# Side-chain preferences at the interface of a minibinder with ClpS

The target was the bacterial ATP-dependent Clp protease adapter protein ClpS.

Target sequence: MAVSKTADGVQTESRADERVEHPRLWRVLLHNDDFTTQEFVVRVLESVFNMPHAEAFAVMMHVHQAGVGMAGMFTRDVAETKVKATQQLAEQHEFPLLVTLEPDPEGARA

Starting minibinder sequence: QGGPPFMYDWLLERGMSEEEIEELAEELKEALREAFENGEPIRSAYRQFFSDEEIDEFFEEFHEYYEENQ

A model of the two together, with the target as the first chain:
């Protein structure tokens, strides 16, 4: 991880002095594809996102049915770690599972 | 379709028609399921349709897509 300090994120909140404001959360999204098996998606949700099996299965089914689903919300650094871990696991097993990251627009607004 | 079908787009870029891709996708899905059920490397399913070089290229491009979309 020889990346710039921006990749390290946690320190780059310099001056974000709405001090009492909580850090913005980021959504980690899994995308459905025709080739990643449902069991592998469940394995990712259980192992990377620490879901109990029943929850992992429900999220997997939502991803399958809706085309995309949220695996979780985290601070930016944690979300980036989850994306990278998912990417590495999928590459290791040669599945084309797409995982992406997007900021949560304050969560509560929805 | 909720997310980009990256493999579908990759196959289009390589000159396959949508009809050819649909046929390939059906066969590949079956091969992937069989490899998984038999405990075989998933690559063995891809090899029924692609060279090792094509498989490596696909996953290299997929990896680059990940980096661009962080």

All structures and binding effects described here were predicted by computation, and none was measured in a laboratory.

## The acidic and hydrophobic patches of the site

The first variant, H63D in binder helix 4, was expected to reduce affinity greatly relative to the starting design, which served as the initial baseline. H63 had rested against target E91 and hydrogen-bonded to it, whereas the variant could not be placed reliably on the target. Aspartate probably replaced a favorable polar contact with repulsion between carboxylates.

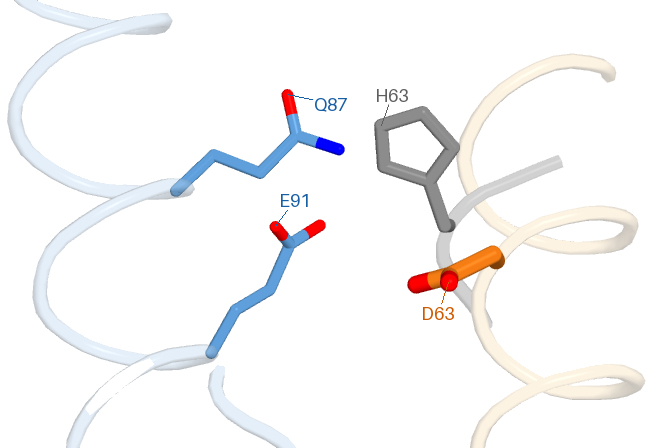
H63D near target Q87 and E91, with the old side chain in gray, the new one in orange and target residues in blue. Each close-up shows one of several predicted models, with close polar atoms joined by dashes; the text follows the consensus of the predictions, so the two can differ.

L32V+R43P, in helices 2 and 3, was also expected to reduce affinity sharply. Binder L32 had lain against target F35, and binder R43 had formed a salt bridge with target E94. No dependable complex emerged. Valine has a shorter reach, while proline removes the charge and tends to disrupt helices, so either edit could have been responsible.

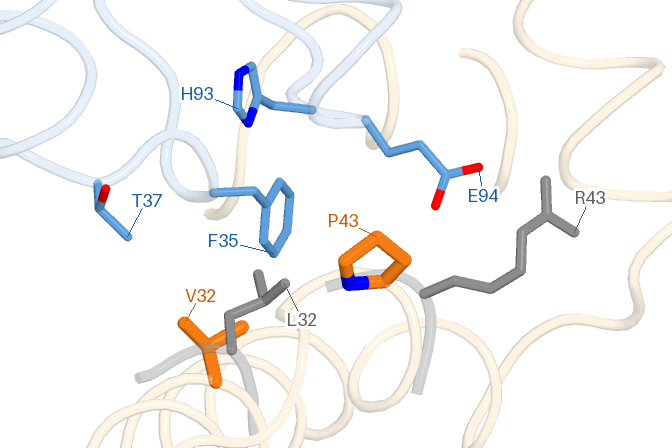
L32V+R43P overlaid on the baseline pose, with target F35, T37, H93 and E94.

The helix 3 edit Y46W was expected to reduce affinity. Y46 had contacted target E94 and hydrogen-bonded to its backbone, and with tryptophan the binding mode became uncertain. The larger ring, which lacks a hydroxyl, may have been unable to reproduce that bond.

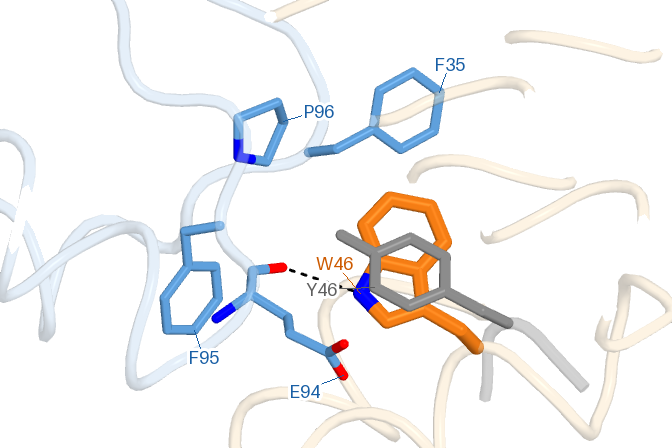
Y46W beside target F35, E94, F95 and P96.

Together, P4L+L32Y were likewise expected to reduce affinity. P4, in a binder loop, had only grazed target H31 and L98, while L32 had met target F35. The variant had no well-defined position on the target. Tyrosine may have been too bulky beside F35, although the loop edit could also have contributed.

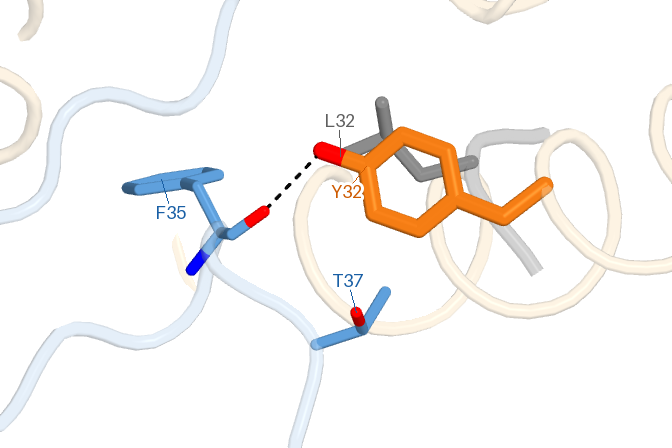
L32Y beside target F35 and T37.

F59L, in helix 4, was expected to reduce affinity markedly. The phenylalanine had leaned on target E94 and F95, and no credible arrangement was found after its replacement. In this baseline, the smaller leucine perhaps left too little contact to anchor the helix.

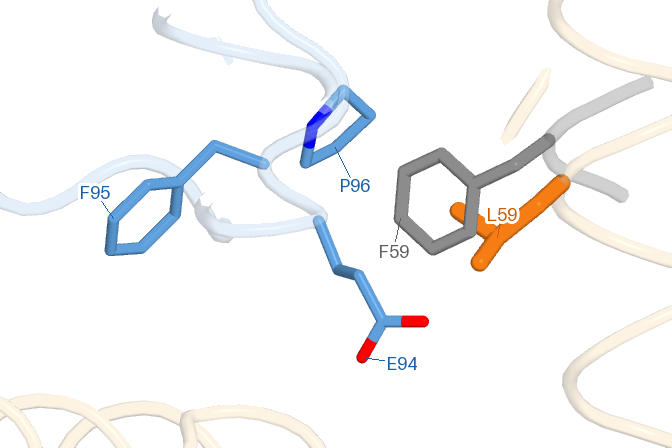
F59L with target E94, F95 and P96.

The nearby pair F58A+F62M was expected to reduce affinity by a wide margin. Both binder rings had touched target P96, with F62 also reaching L97, and the variant could not be docked convincingly. Aromatic faces sit well against proline, so their loss was a plausible cause, though the two edits were not separated.

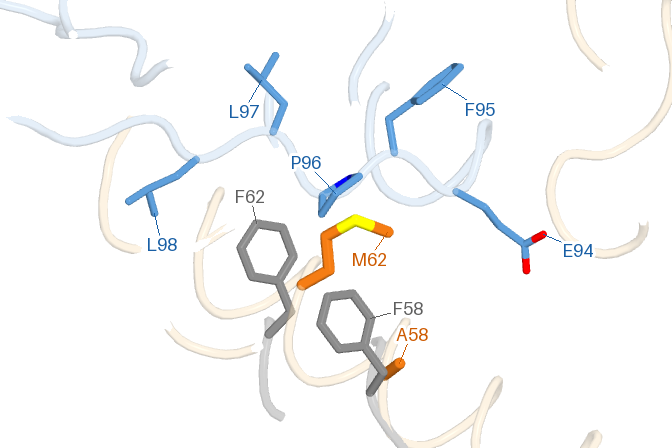
F58A+F62M overlaid on the baseline pose, along target residues E94 to L98.

With L28I in helix 2, affinity was expected to remain about the same. Isoleucine contacted target F35 as leucine had, suggesting that the position tolerated different branching in a nonpolar side chain. The edit was not retained.

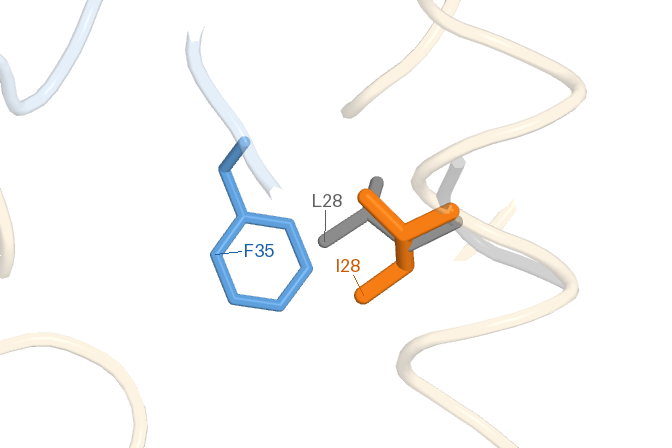
L28I next to target F35.

Q1S+L32E was expected to reduce affinity severely. Binder Q1 had made no lasting contact with the target, whereas L32 had adjoined target F35. The variant's placement was unresolved. Putting a carboxylate against an aromatic face was the likelier cause, but that edit was not tested alone.

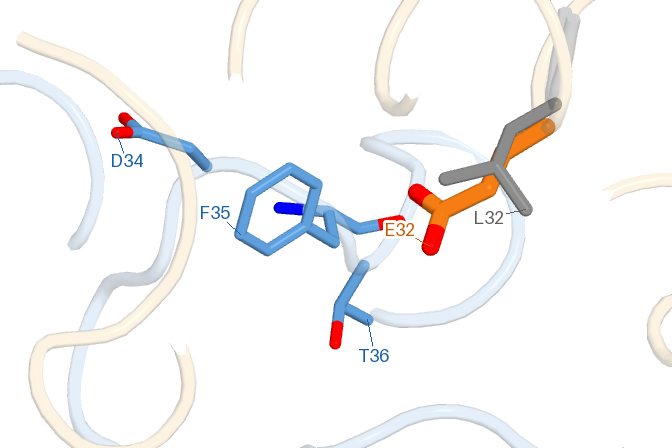
L32E overlaid on the baseline pose, near target D34, F35 and T36.

## Helices 3 and 4 opposite target E91 and E94

Y66R, in helix 4, was expected to enhance affinity greatly. Y66 had touched target Q87, L98 and V99 and hydrogen-bonded to the backbone of L97 and V99. Arginine kept the Q87 contact and formed a salt bridge with target E91, while binder H63 lost its hydrogen bond to that glutamate. A long, positive side chain near this acidic surface apparently outweighed the contacts given up. This variant became the baseline.

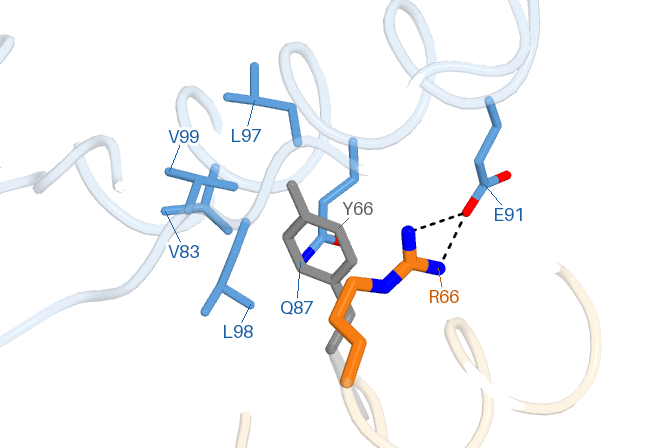
Y66R among target V83, Q87, E91, L97, L98 and V99.

Against the new baseline, the binder edit R43Y was expected to reduce affinity strongly. The arginine had lain along target E94 and formed a salt bridge with it, and the variant yielded no trustworthy complex. Both this variant and the earlier one containing R43P removed the positive charge, which suggested that the ion pair mattered.

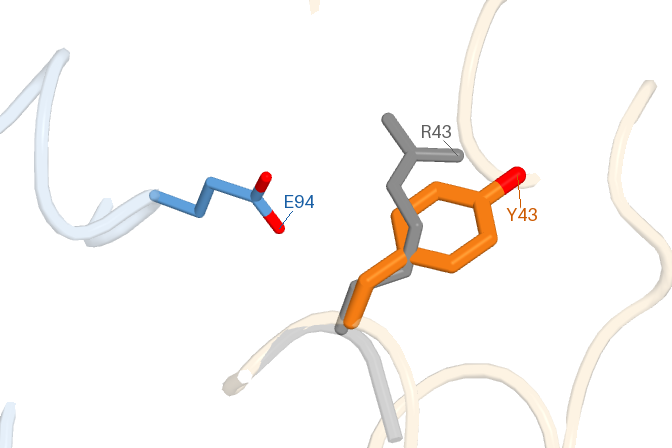
Binder R43Y opposite target E94.

Combining F59L+H63R in helix 4 was expected to enhance affinity. F59 had by then been touching target E94, F95 and P96, of which leucine kept only E94. R63 turned a simple contact with target E91 into a salt bridge. In addition, binder F62 gained contact with target L97, and binder R66 with target L98.

Because F59L alone had fared badly, the new ion pair was an attractive explanation, and it fitted the opposite result with aspartate at position 63. However, the baseline had since changed and H63R was never tested alone. Both edits were carried forward with Y66R.

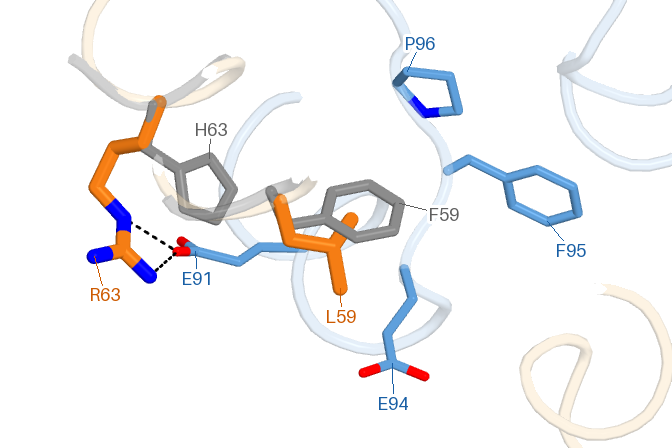
F59L+H63R facing target E91, E94, F95 and P96.

E37K+Y46W was expected to reduce affinity considerably. Binder position 37, in helix 2, made no persistent target contact with either side chain. W46 gave up the hydrogen bond to the target E94 backbone and lay against target F35 instead. Binder K29, R43 and R66 also lost their packing against target F35, E94 and L98, respectively. The earlier Y46W result made tryptophan the main suspect, without excluding an effect of E37K.

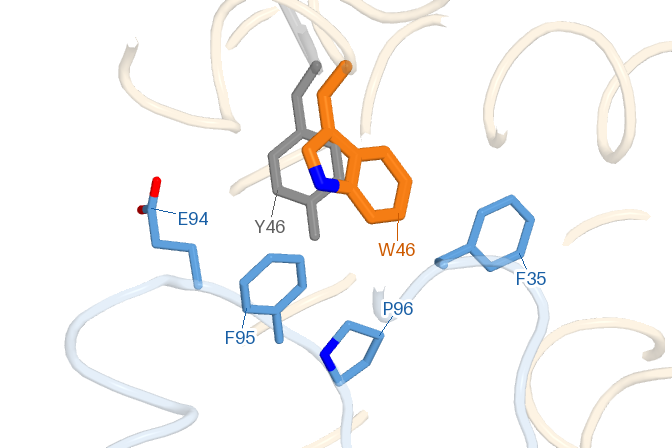
Y46W with target F35, E94, F95 and P96.

## Around target F95 to L98

The variant Y8F+F36K was expected to reduce affinity greatly. Y8, in helix 1, had no stable partner on the target, but F36, in helix 2, had nestled among target E39, F40, R43 and F95. No reliable binding mode remained. Lysine would be a poor substitute for a ring between aromatic neighbors and might repel target R43, though Y8F could also have affected the binder's fold.

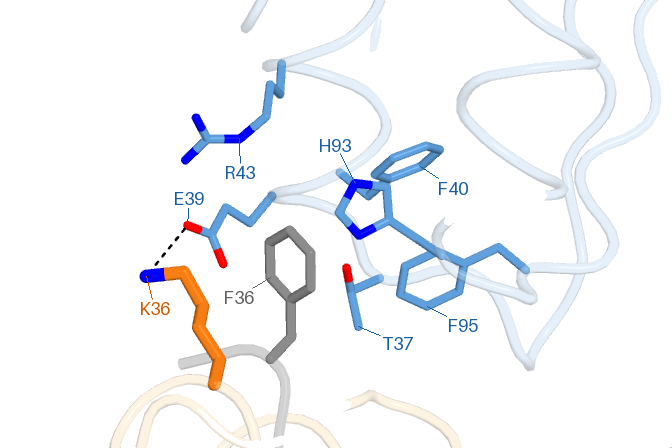
F36K among target T37, E39, F40, R43, H93 and F95.

Restoring the original residue through R66Y was expected to reduce affinity steeply. In this baseline R66 had contacted target Q87 and L98, and the revertant could not be positioned with confidence. The preference for arginine thus held even when R63 supplied the salt bridge to target E91, perhaps because positive charge near that glutamate helped without direct pairing.

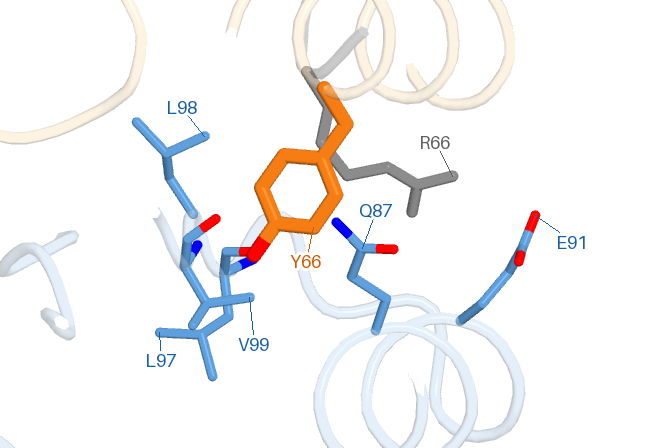
R66Y overlaid on the baseline pose, with target Q87, E91, L97, L98 and V99.

F62Y, in helix 4, was expected to reduce affinity sharply. Tyrosine retained the contacts with target P96 and L97 and added a hydrogen bond to the L97 backbone, but no longer touched L98. Binder K29 and R43 lost their packing against target F35 and E94, binder A25 met target D34, and binder E37 approached the similarly charged target E39. Accommodating the hydroxyl may have shifted the interface at a cost that the new bond did not repay.

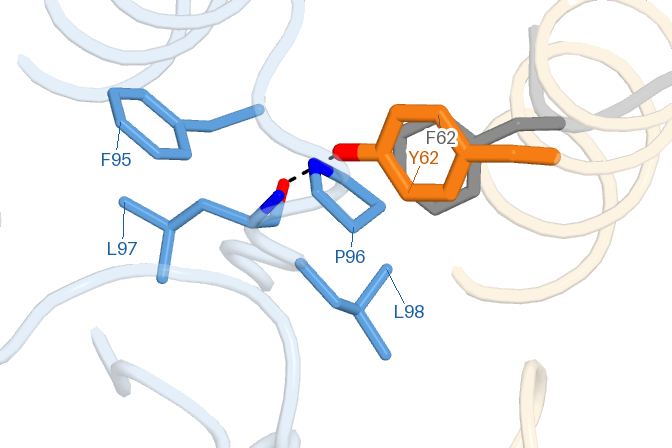
F62Y against target F95, P96, L97 and L98.

In the same helix, L59Y was expected to reduce affinity markedly. Tyrosine preserved the contact with target E94 and hydrogen-bonded to the backbone of target F95, while binder K29 parted from target F35. These modest changes did not explain so large an effect.

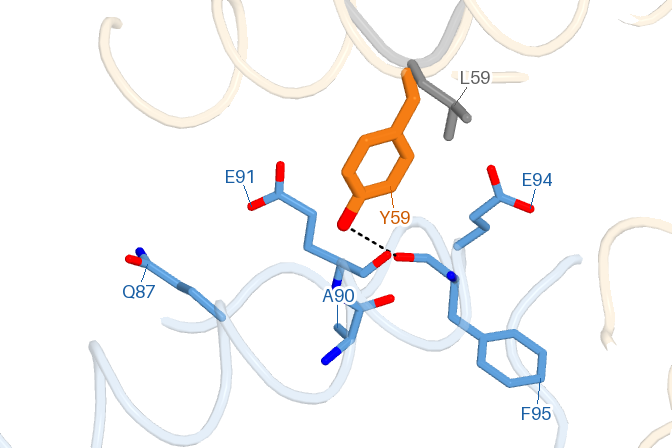
L59Y near target Q87, A90, E91, E94 and F95.

## The F35 and Q87 sides of the target site

The helix 2 edit L32M was expected to reduce affinity strongly. Methionine still met target F35 and also reached T37, but binder F36 lost contact with target F40 and F95, as did binder K29 with target F35. The longer side chain may have displaced its neighbors. This was the only isolated edit at position 32, and it agreed with the paired variants in suggesting that leucine's size and shape suited the site.

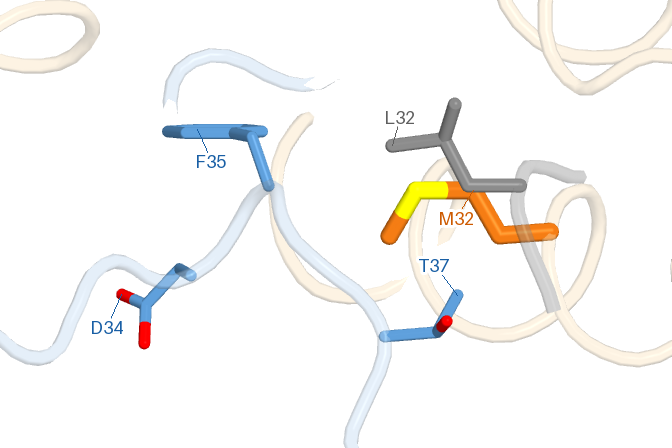
L32M beside target D34, F35 and T37.

R66T was expected to reduce affinity by a large margin. Arginine had spanned target Q87 and L98, whereas threonine only brushed L98. Binder E37 also drew near target E39, and binder K29 lost contact with target F35. Taken with the tyrosine results, this suggested that position 66 benefited from both reach and positive charge.

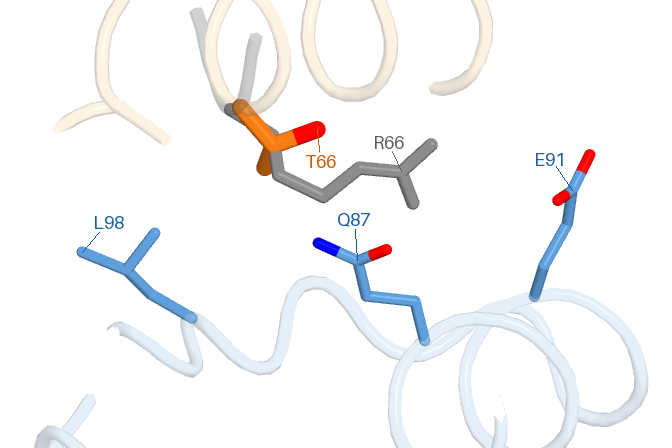
R66T with target Q87, E91 and L98.

L28A, in helix 2, was expected to enhance affinity. Alanine remained in contact with target F35, and the surrounding packing rearranged. Binder L11 gained contact with F35, binder M7 reached target P96, and binder A25 moved from target F35 to D34. Binder K29 and F58 lost contact with target F35 and P96, respectively. The smaller side chain may have let F35 settle closer to helix 1, which would also explain why isoleucine, equal in size to leucine, had made little difference. The edit was retained.

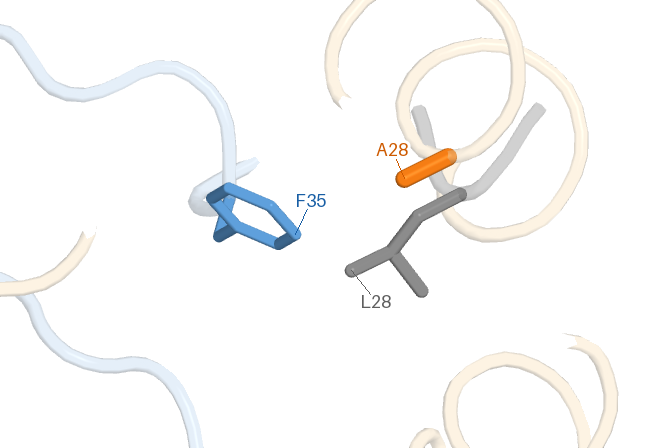
L28A next to target F35.

## The interface as a whole

The best design carried L28A+F59L+H63R+Y66R. Together these edits were expected to enhance affinity greatly over the starting design, and the complex was predicted with confidence.

Final minibinder sequence: QGGPPFMYDWLLERGMSEEEIEELAEEAKEALREAFENGEPIRSAYRQFFSDEEIDEFLEEFREYREENQ

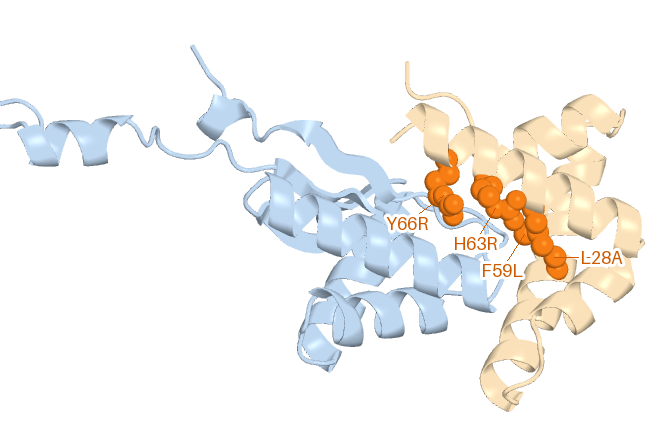
The final complex, with the target in pale blue, the binder in pale orange and side chains that differ from the start as orange spheres.

The predictions favored long, positive side chains opposite the target's E91 and E94. In the final model, binder R63 and R66 formed salt bridges with E91, and binder R43 with E94. Tyrosine was preferred to tryptophan at binder position 46, where it hydrogen-bonded to the E94 backbone.

At the hydrophobic patches, the predictions favored closely fitted nonpolar residues. Target F35 was best served by a small alanine at binder position 28 and leucine at 32, with binder M7, L11 and F50 completing its surroundings. Phenylalanine was favored at binder position 36, against target F40 and F95, and at 62, against target P96 to L98. Leucine at binder position 59 was accepted only in the company of R63 and R66.

The modelled results argued against acidic residues facing target E91 or F35, removal of the interface arginines, and longer or bulkier side chains at binder position 32. They also disfavored tyrosine at binder positions 59 and 62, where an added backbone hydrogen bond came with much lower predicted affinity.